Designing a nanobody against the bacterial UPF0235 protein DMD54_11460

This site on the bacterial UPF0235 protein DMD54_11460 poses a mixed chemical problem. Its helices and loops present greasy leucines, isoleucines and proline alongside charged arginines and exposed backbone, so a binder has to cover nonpolar surface without stranding polar groups.

The target sequence: MSHPLGPPHGPGGLTARLVLHVVPRAATTAVAGRHGDAIKIRIAAPPVDGAANDELVRFLAQRLGIPRSAIRITAGESARRKTVSIGGIATAAAIRLLEGV

The starting nanobody: QVQLVESGGGVVQPGRSLRLSCAASGFISGIGFMGWYRQAPGKQRELVASILVRYDITNYADSVKGRFTISRDNSKNTMYLQMNSLKPEDTAVYYCATFMRLGGSEFDYWGQGTQVTVSS

Predicted starting complex, target first:
């Protein structure tokens, strides 16, 4: 029987929190520097019906080596500026992996 | 399928150490994430330590950082949790878990758990 791997809630859990700026309709999904205090991510998906959010989660999971079920958009689901919670990784490590190559 | 078996739990006094083992068998070549979770009575299950296999990066919850060390021995297909300076708040059932991605699908596998009790 499988158990969910989703991030633990509240303090004391191992969870990264990222602020992102999402730019949809890109040719490829990639990190594209910063937009203010947010990490800018170009998304190869249209900004309709959650397609861009689904591609964002897929990209983060692939880039970080973290299950998609551990990634949750916690704010800005319909906005370009989004807050994302990622279980299983520290914030500093997540930022380093996203901004490094 | 992956089978996980934890061992090494027990009853210990505060300040002592335990080493948990998680032996993996079955089809293990695609594992990308390994973790130790714990669940105390009446609490939600929490992730306390992880290995991101692709990068060989370990991460720790603040509550255990500096006291616990996650590691693995690929020749034995075994993951470990070394728990030093144990405290009563570390009392919980400890679970090892792995994640793999096959054919676009994600799969998670869990051990049955091993009890750790820290009391005087």
């Amino acid at each position: 029987m499988s158990h969910p791997l989703g991030p633990p809630h509240g303090p004391g859990g191992l969870t990264a929190r990222l602020v992102l700026h999402v730019v949809p309709r890109a040719a490829t999904t990639a990190v594209a520097g910063r937009h203010g205090d947010a990490i800018k991510i170009r998304i190869a998906a249209p900004p309709v019906d959650g397609a861009a959010n689904d591609e964002l989660v897929r990209f983060l999971a692939q880039r970080l080596g973290i299950p998609r079920s551990a990634i949750r958009i916690t704010a800005g689901e319909s906005a370009r500026r989004k807050t994302v919670s990622i279980g299983g990784i520290a914030t500093a490590a997540a930022i380093r992996l996203l901004e490094g190559v | 399928q992956v089978q996980l078996v934890e061992s090494g739990g027990g009853v210990v006094q505060p300040g002592r150490s335990l080493r948990l083992s998680c032996a993996a068998s079955g089809f293990i070549s695609g594992i990308g994430f390994m973790g130790w979770y714990r669940q105390a009575p009446g609490k939600q299950r929490e992730l306390v330590a992880s290995i991101l296999v692709r990068y060989d990066i370990t991460n720790y919850a603040d509550s255990v950082k500096g006291r616990f060390t996650i590691s693995r021995d690929n020749s034995k297909n075994t993951m470990y949790l070394q728990m030093n300076s144990l405290k009563p708040e570390d009392t919980a059932v400890y679970y090892c878990a792995t994640f793999m991605r096959l054919g676009g699908s994600e799969f998670d596998y869990w051990g049955q758990g091993t009890q750790v009790t820290v009391s005087s």

Numbering runs sequentially along each chain and follows no antibody scheme. All structures are computed rather than measured, as is every verdict on whether a mutation strengthens binding, weakens it or leaves it alone. Mutations are always in the binder, and each mutant is built from and compared with the best design so far, called the reference.

1. What does Y55N do in CDR2, where tyrosine hydrogen-bonds to the target's R63 backbone and lies against its L64 and L97? Predicted binding is far weaker. No reliable bound arrangement emerges, probably because asparagine is too short and polar to cover the leucines while reaching that backbone.

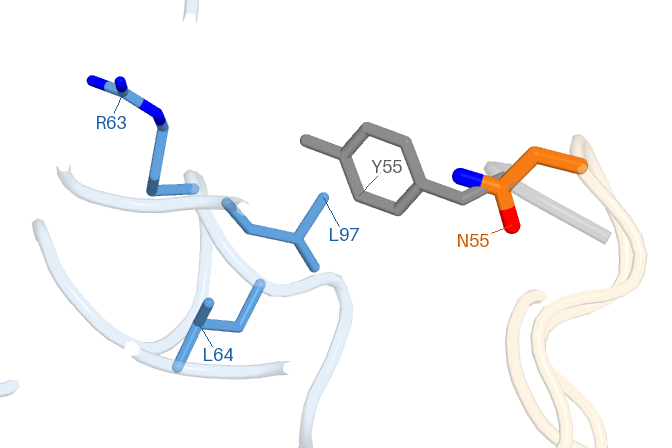
Y55N is overlaid on the earlier pose near target R63, L64 and L97, with the old side chain gray, the new orange and target residues blue. Only one of the repeated predictions is pictured each time, with dashes for its possible hydrogen bonds; the text counts only contacts that most of the models share.

2. How do G32N in CDR1 and F99Y and G104N in CDR3 fare, when the glycines graze target G65 and R68 respectively and the phenylalanine meets target L5 and P67? Predicted binding is about the same. N32 still grazes G65, Y99 trades L5 for target I66, and N104 makes a backbone hydrogen bond to R68. Binder L47 gains a backbone bond with target L14 while binder W110 leaves L5, so gains and losses may cancel.

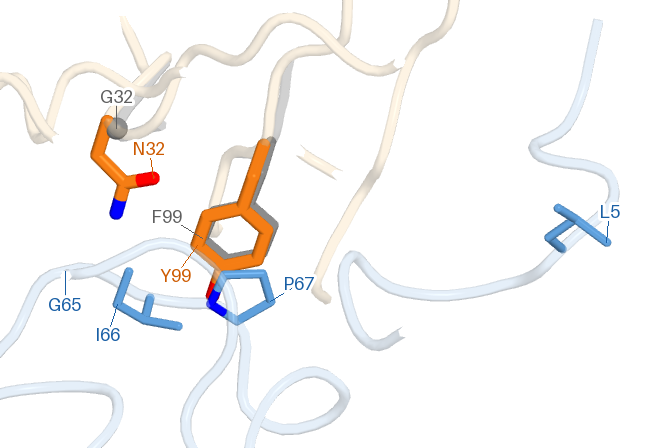
F99Y and G32N are shown with target L5, G65, I66 and P67.

3. What follows from D108E, which lengthens a CDR3 acid resting against target L5? The modelled interface improves, and this mutant becomes the reference. E108 only brushes target G6, P7 and S69, but binder R101 gains a hydrogen bond to the target's I66 backbone. The benefit may come indirectly, through a resettling of CDR3.

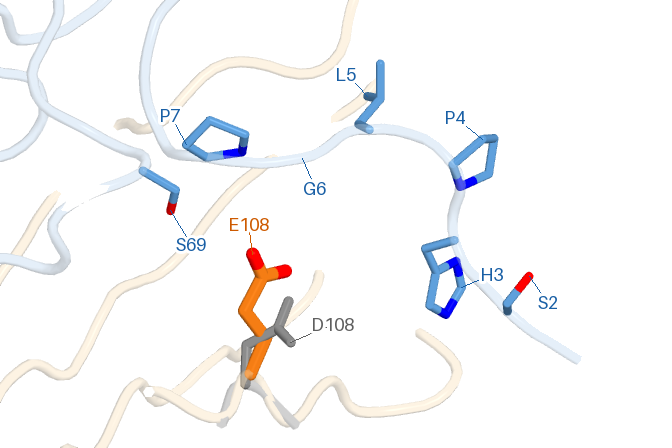
D108E is shown with target S2 through P7 and S69.

4. What about F33Y, R54L and G104E, where the CDR1 phenylalanine covers target I66, P67 and G88, the CDR2 arginine skims target Q62 and R63, and the glycine skims target R68? The mutant is predicted to bind worse. Y33 retains only G88 and L54 finds no lasting partner, although E104 makes a backbone hydrogen bond to R68. Lost nonpolar contact at position 33 is a plausible cause, but is not isolated.

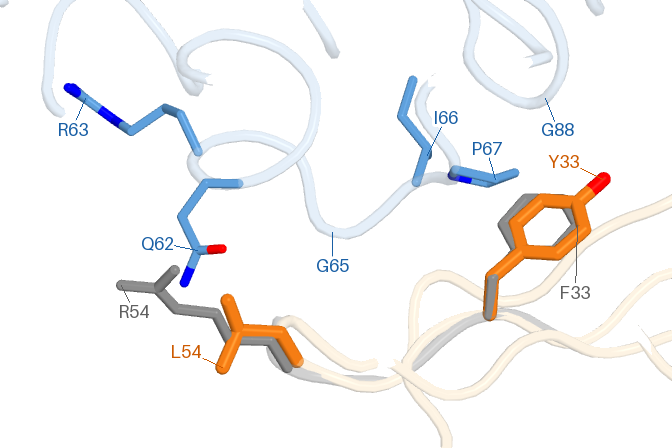
F33Y and R54L are shown with target Q62, R63, I66, P67 and G88.

5. How does the binder respond to G32N, R54K and E106W? The first two sites lightly touch the target at G65 and at Q62 and R63, while CDR3's E106 lies against target P67 and R68, holding that arginine by a salt bridge and a hydrogen bond to its backbone. The modelled interaction gets much weaker, with no dependable pose. Replacing the acid with a bulky, uncharged ring is the likeliest culprit.

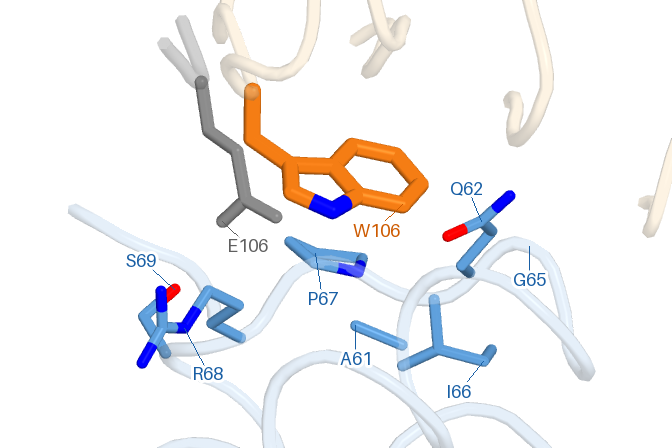
E106W is shown with target P67, R68, S69 and their neighbours.

6. What happens with I57L, N59Y and E108W? In CDR2, I57 meets target L97, and N59 sits against target L14 and I89 while hydrogen-bonding to the A90 backbone; E108 brushes target G6, P7 and S69. The combination is predicted to diminish binding sharply. The binder cannot be placed with confidence; the large new rings may crowd the interface.

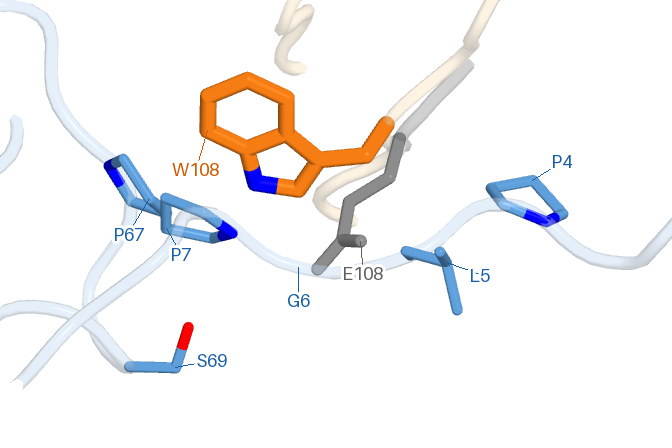
E108W is shown with target P4 through P7, P67 and S69.

7. What comes of F99Y, R101V and E106Q, at CDR3 residues that respectively contact target P67, bond to the target's I66 backbone and pair with target R68? The modelled interface deteriorates greatly. Y99 keeps P67, and Q106 keeps its packing and backbone bond but loses the salt bridge. V101 has no stable contact, and binder F33 leaves P67. Since mutant 2 tolerates Y99, the lost polar interactions seem the better explanation.

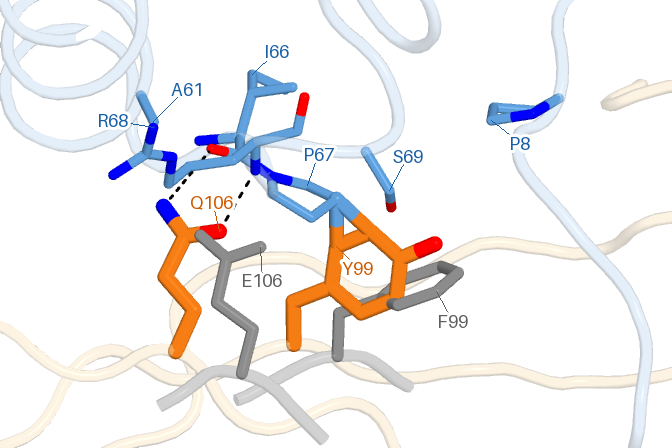
E106Q and F99Y are shown with target I66, P67, R68 and S69.

8. Does F99I alone matter, exchanging the ring against target P67 for a branched chain? Predicted binding is weaker. I99 still contacts P67, so the contacts do not explain the result, though a flat aromatic face may suit proline better.

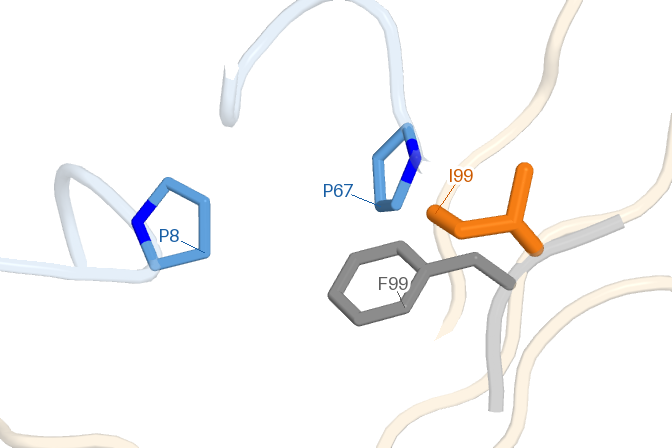
F99I is shown with target P8 and P67.

9. What do G32N, N59V and G104D bring, replacing the glycines near target G65 and R68 and the asparagine that engages target L14, I89 and A90? The modelled interaction gets weaker. N32 and D104 make only glancing contact, while V59 meets target L14 and G88 but loses the A90 hydrogen bond. Binder L47, I57 and R101 also release target G88, L97 and I66 respectively. Valine's side chain cannot hydrogen-bond, which may unsettle CDR2.

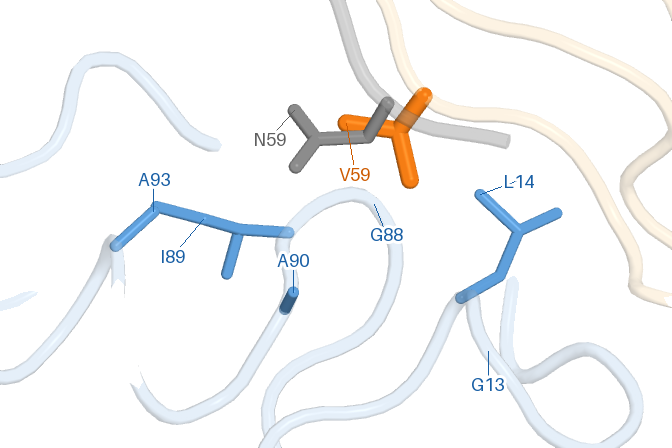
N59V is shown with target L14, G88, I89 and A90.

10. How do N59L, E106Q and E108N fare, altering the partner of the target's A90 backbone, the acid paired with its R68, and the acid skirting its G6, P7 and S69? This mutant is predicted to bind far worse. No trustworthy pose is found. Removing a hydrogen-bonding amide and a salt bridge together could account for that, consistent with mutants 7 and 9.

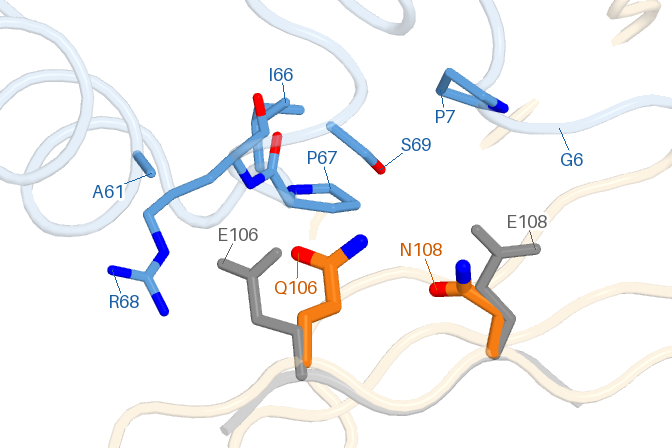
E106Q and E108N are overlaid on the earlier pose near target G6, P7, P67, R68 and S69.

11. What is the effect of L52I, which moves a branch point in a CDR2 side chain lying against target I66 and I89? It is predicted to boost binding, and joins D108E in the reference. I52 keeps those partners and adds target G65, although binder L47 leaves target G88 and binder R101 loses its bond to I66. Isoleucine's shape may fit this patch more closely.

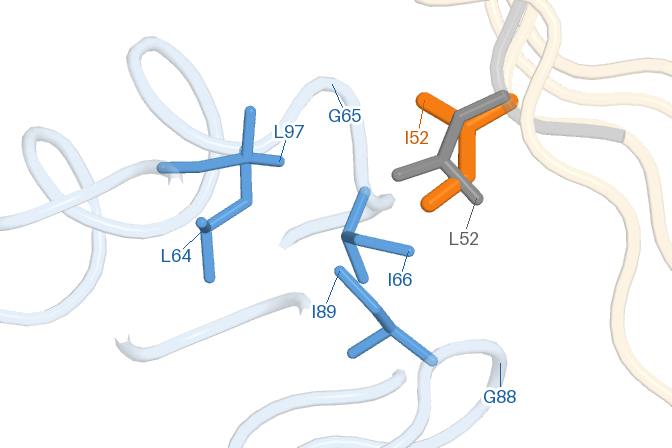
L52I is shown with target G65, I66, I89 and nearby residues.

12. What results from F33Y, Y55D and E108A? Here F33 covers target I66, P67 and G88, Y55 engages target R63, L64 and L97, and E108 now rests against target L5. Predicted binding is much weaker, and the bound arrangement is uncertain. A short, charged aspartate probably suits the leucines poorly, echoing mutant 1, though the other mutations may contribute.

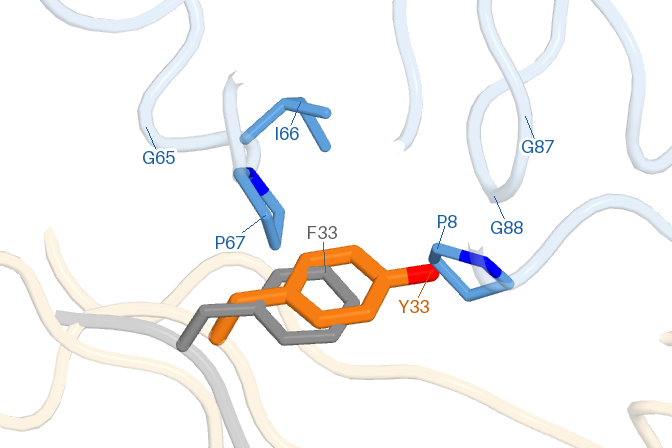
F33Y is shown with target I66, P67, G88 and nearby residues.

13. What does G32Q do by itself, adding a side chain where glycine grazes target G65? The modelled interaction is essentially unchanged, so the reference stands. Q32 remains marginal. Binder L47, F99 and R101 gain contact with target G88, I66 and A61 respectively, perhaps offset by binder F33 leaving target P67 and binder I52 leaving G65.

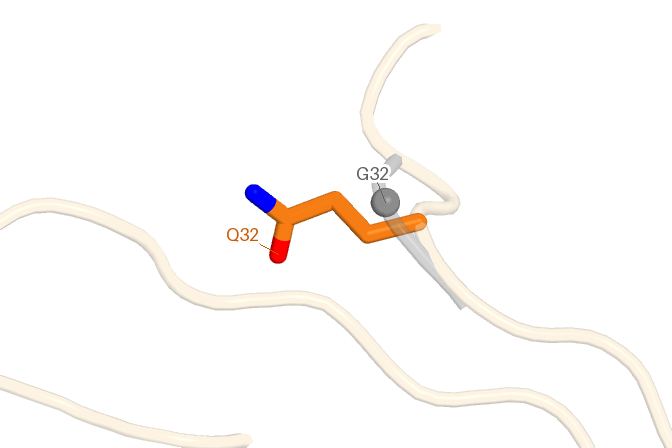
G32Q is shown with no target residue close enough to draw.

14. How do I52L, S105G and E108D play out, when the isoleucine meets target G65, I66 and I89, the CDR3 serine skims target R68, and the glutamate meets target L5? The modelled interface deteriorates markedly. L52 loses G65, G105 has no steady partner, and D108 lies against target H3 and bonds to its backbone. Undoing both earlier gains probably explains much of this, and glycine may also loosen the loop.

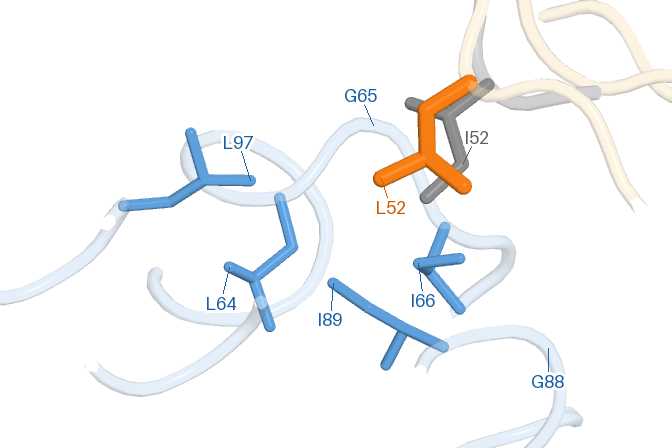
I52L is shown with target G65, I66, I89 and nearby residues.

15. And S105N alone, at that serine on the fringe of target R68? Predicted binding holds roughly steady, and the mutation is not kept. N105 makes no persistent contact, suggesting that this side chain contributes little.

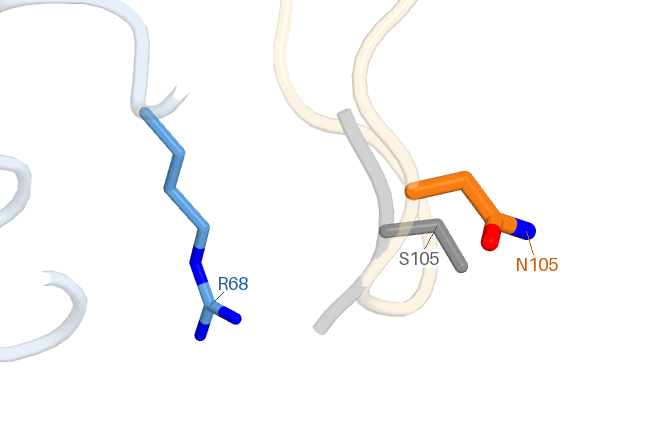
S105N is shown with target R68.

16. What happens with G32Q, I57V and E108M, where the glycine grazes target G65, the isoleucine now only brushes target L97, and the glutamate lies against target L5? The mutant is predicted to bind better and becomes the reference. Q32 and V57 settle against G65 and L97, while M108 lightly touches target H3 and L5. Binder F99 takes over target G65 and I66 from binder I52, binder L47 regains target G88, and binder F33 leaves target P67. Redistributed packing may be responsible; since G32Q alone is neutral, the gain seems to need at least one companion mutation.

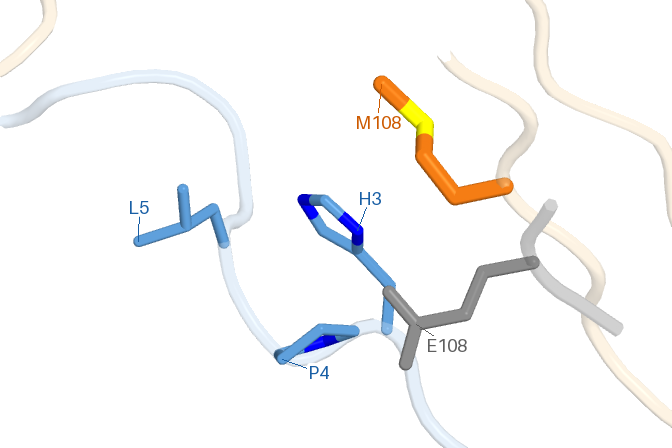
E108M is shown with target H3, P4 and L5.

Mutant 16 is the best design overall. It carries G32Q, L52I, I57V and D108M relative to the start, is predicted to bind far better than that design, and has a confidently modelled interface.

Its sequence: QVQLVESGGGVVQPGRSLRLSCAASGFISGIQFMGWYRQAPGKQRELVASIIVRYDVTNYADSVKGRFTISRDNSKNTMYLQMNSLKPEDTAVYYCATFMRLGGSEFMYWGQGTQVTVSS

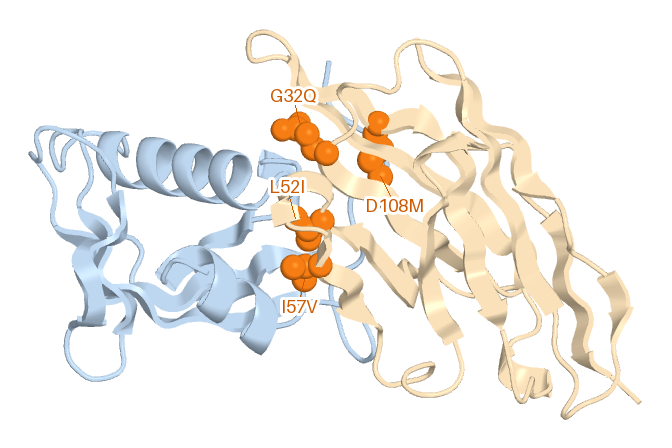
The whole final complex shows the target in pale blue and the binder in pale orange, with side chains that differ from the start as orange spheres.

What, then, does this target want from a binder? The predictions favor aromatic cover for its nonpolar patches: binder Y55 against target L97 with a hydrogen bond to the R63 backbone, binder F33 over target I66 and G88, and binder F99 along target G65 to P67, where tyrosine also seems tolerated. They also favor well-placed polar partners, namely binder N59 for the target's A90 backbone and binder E106 for its R68. The evidence for positions 33, 59 and 106 comes only from combined mutations.

Around that core, the predictions favor modest reshaping of the binder: isoleucine at 52, glutamate over aspartate at 108, and better still M108 together with Q32 and V57. They argue against short polar residues at 55 and isoleucine at 99 and, less directly, against tyrosine at 33, losing the amide at 59 or removing the charge at 106.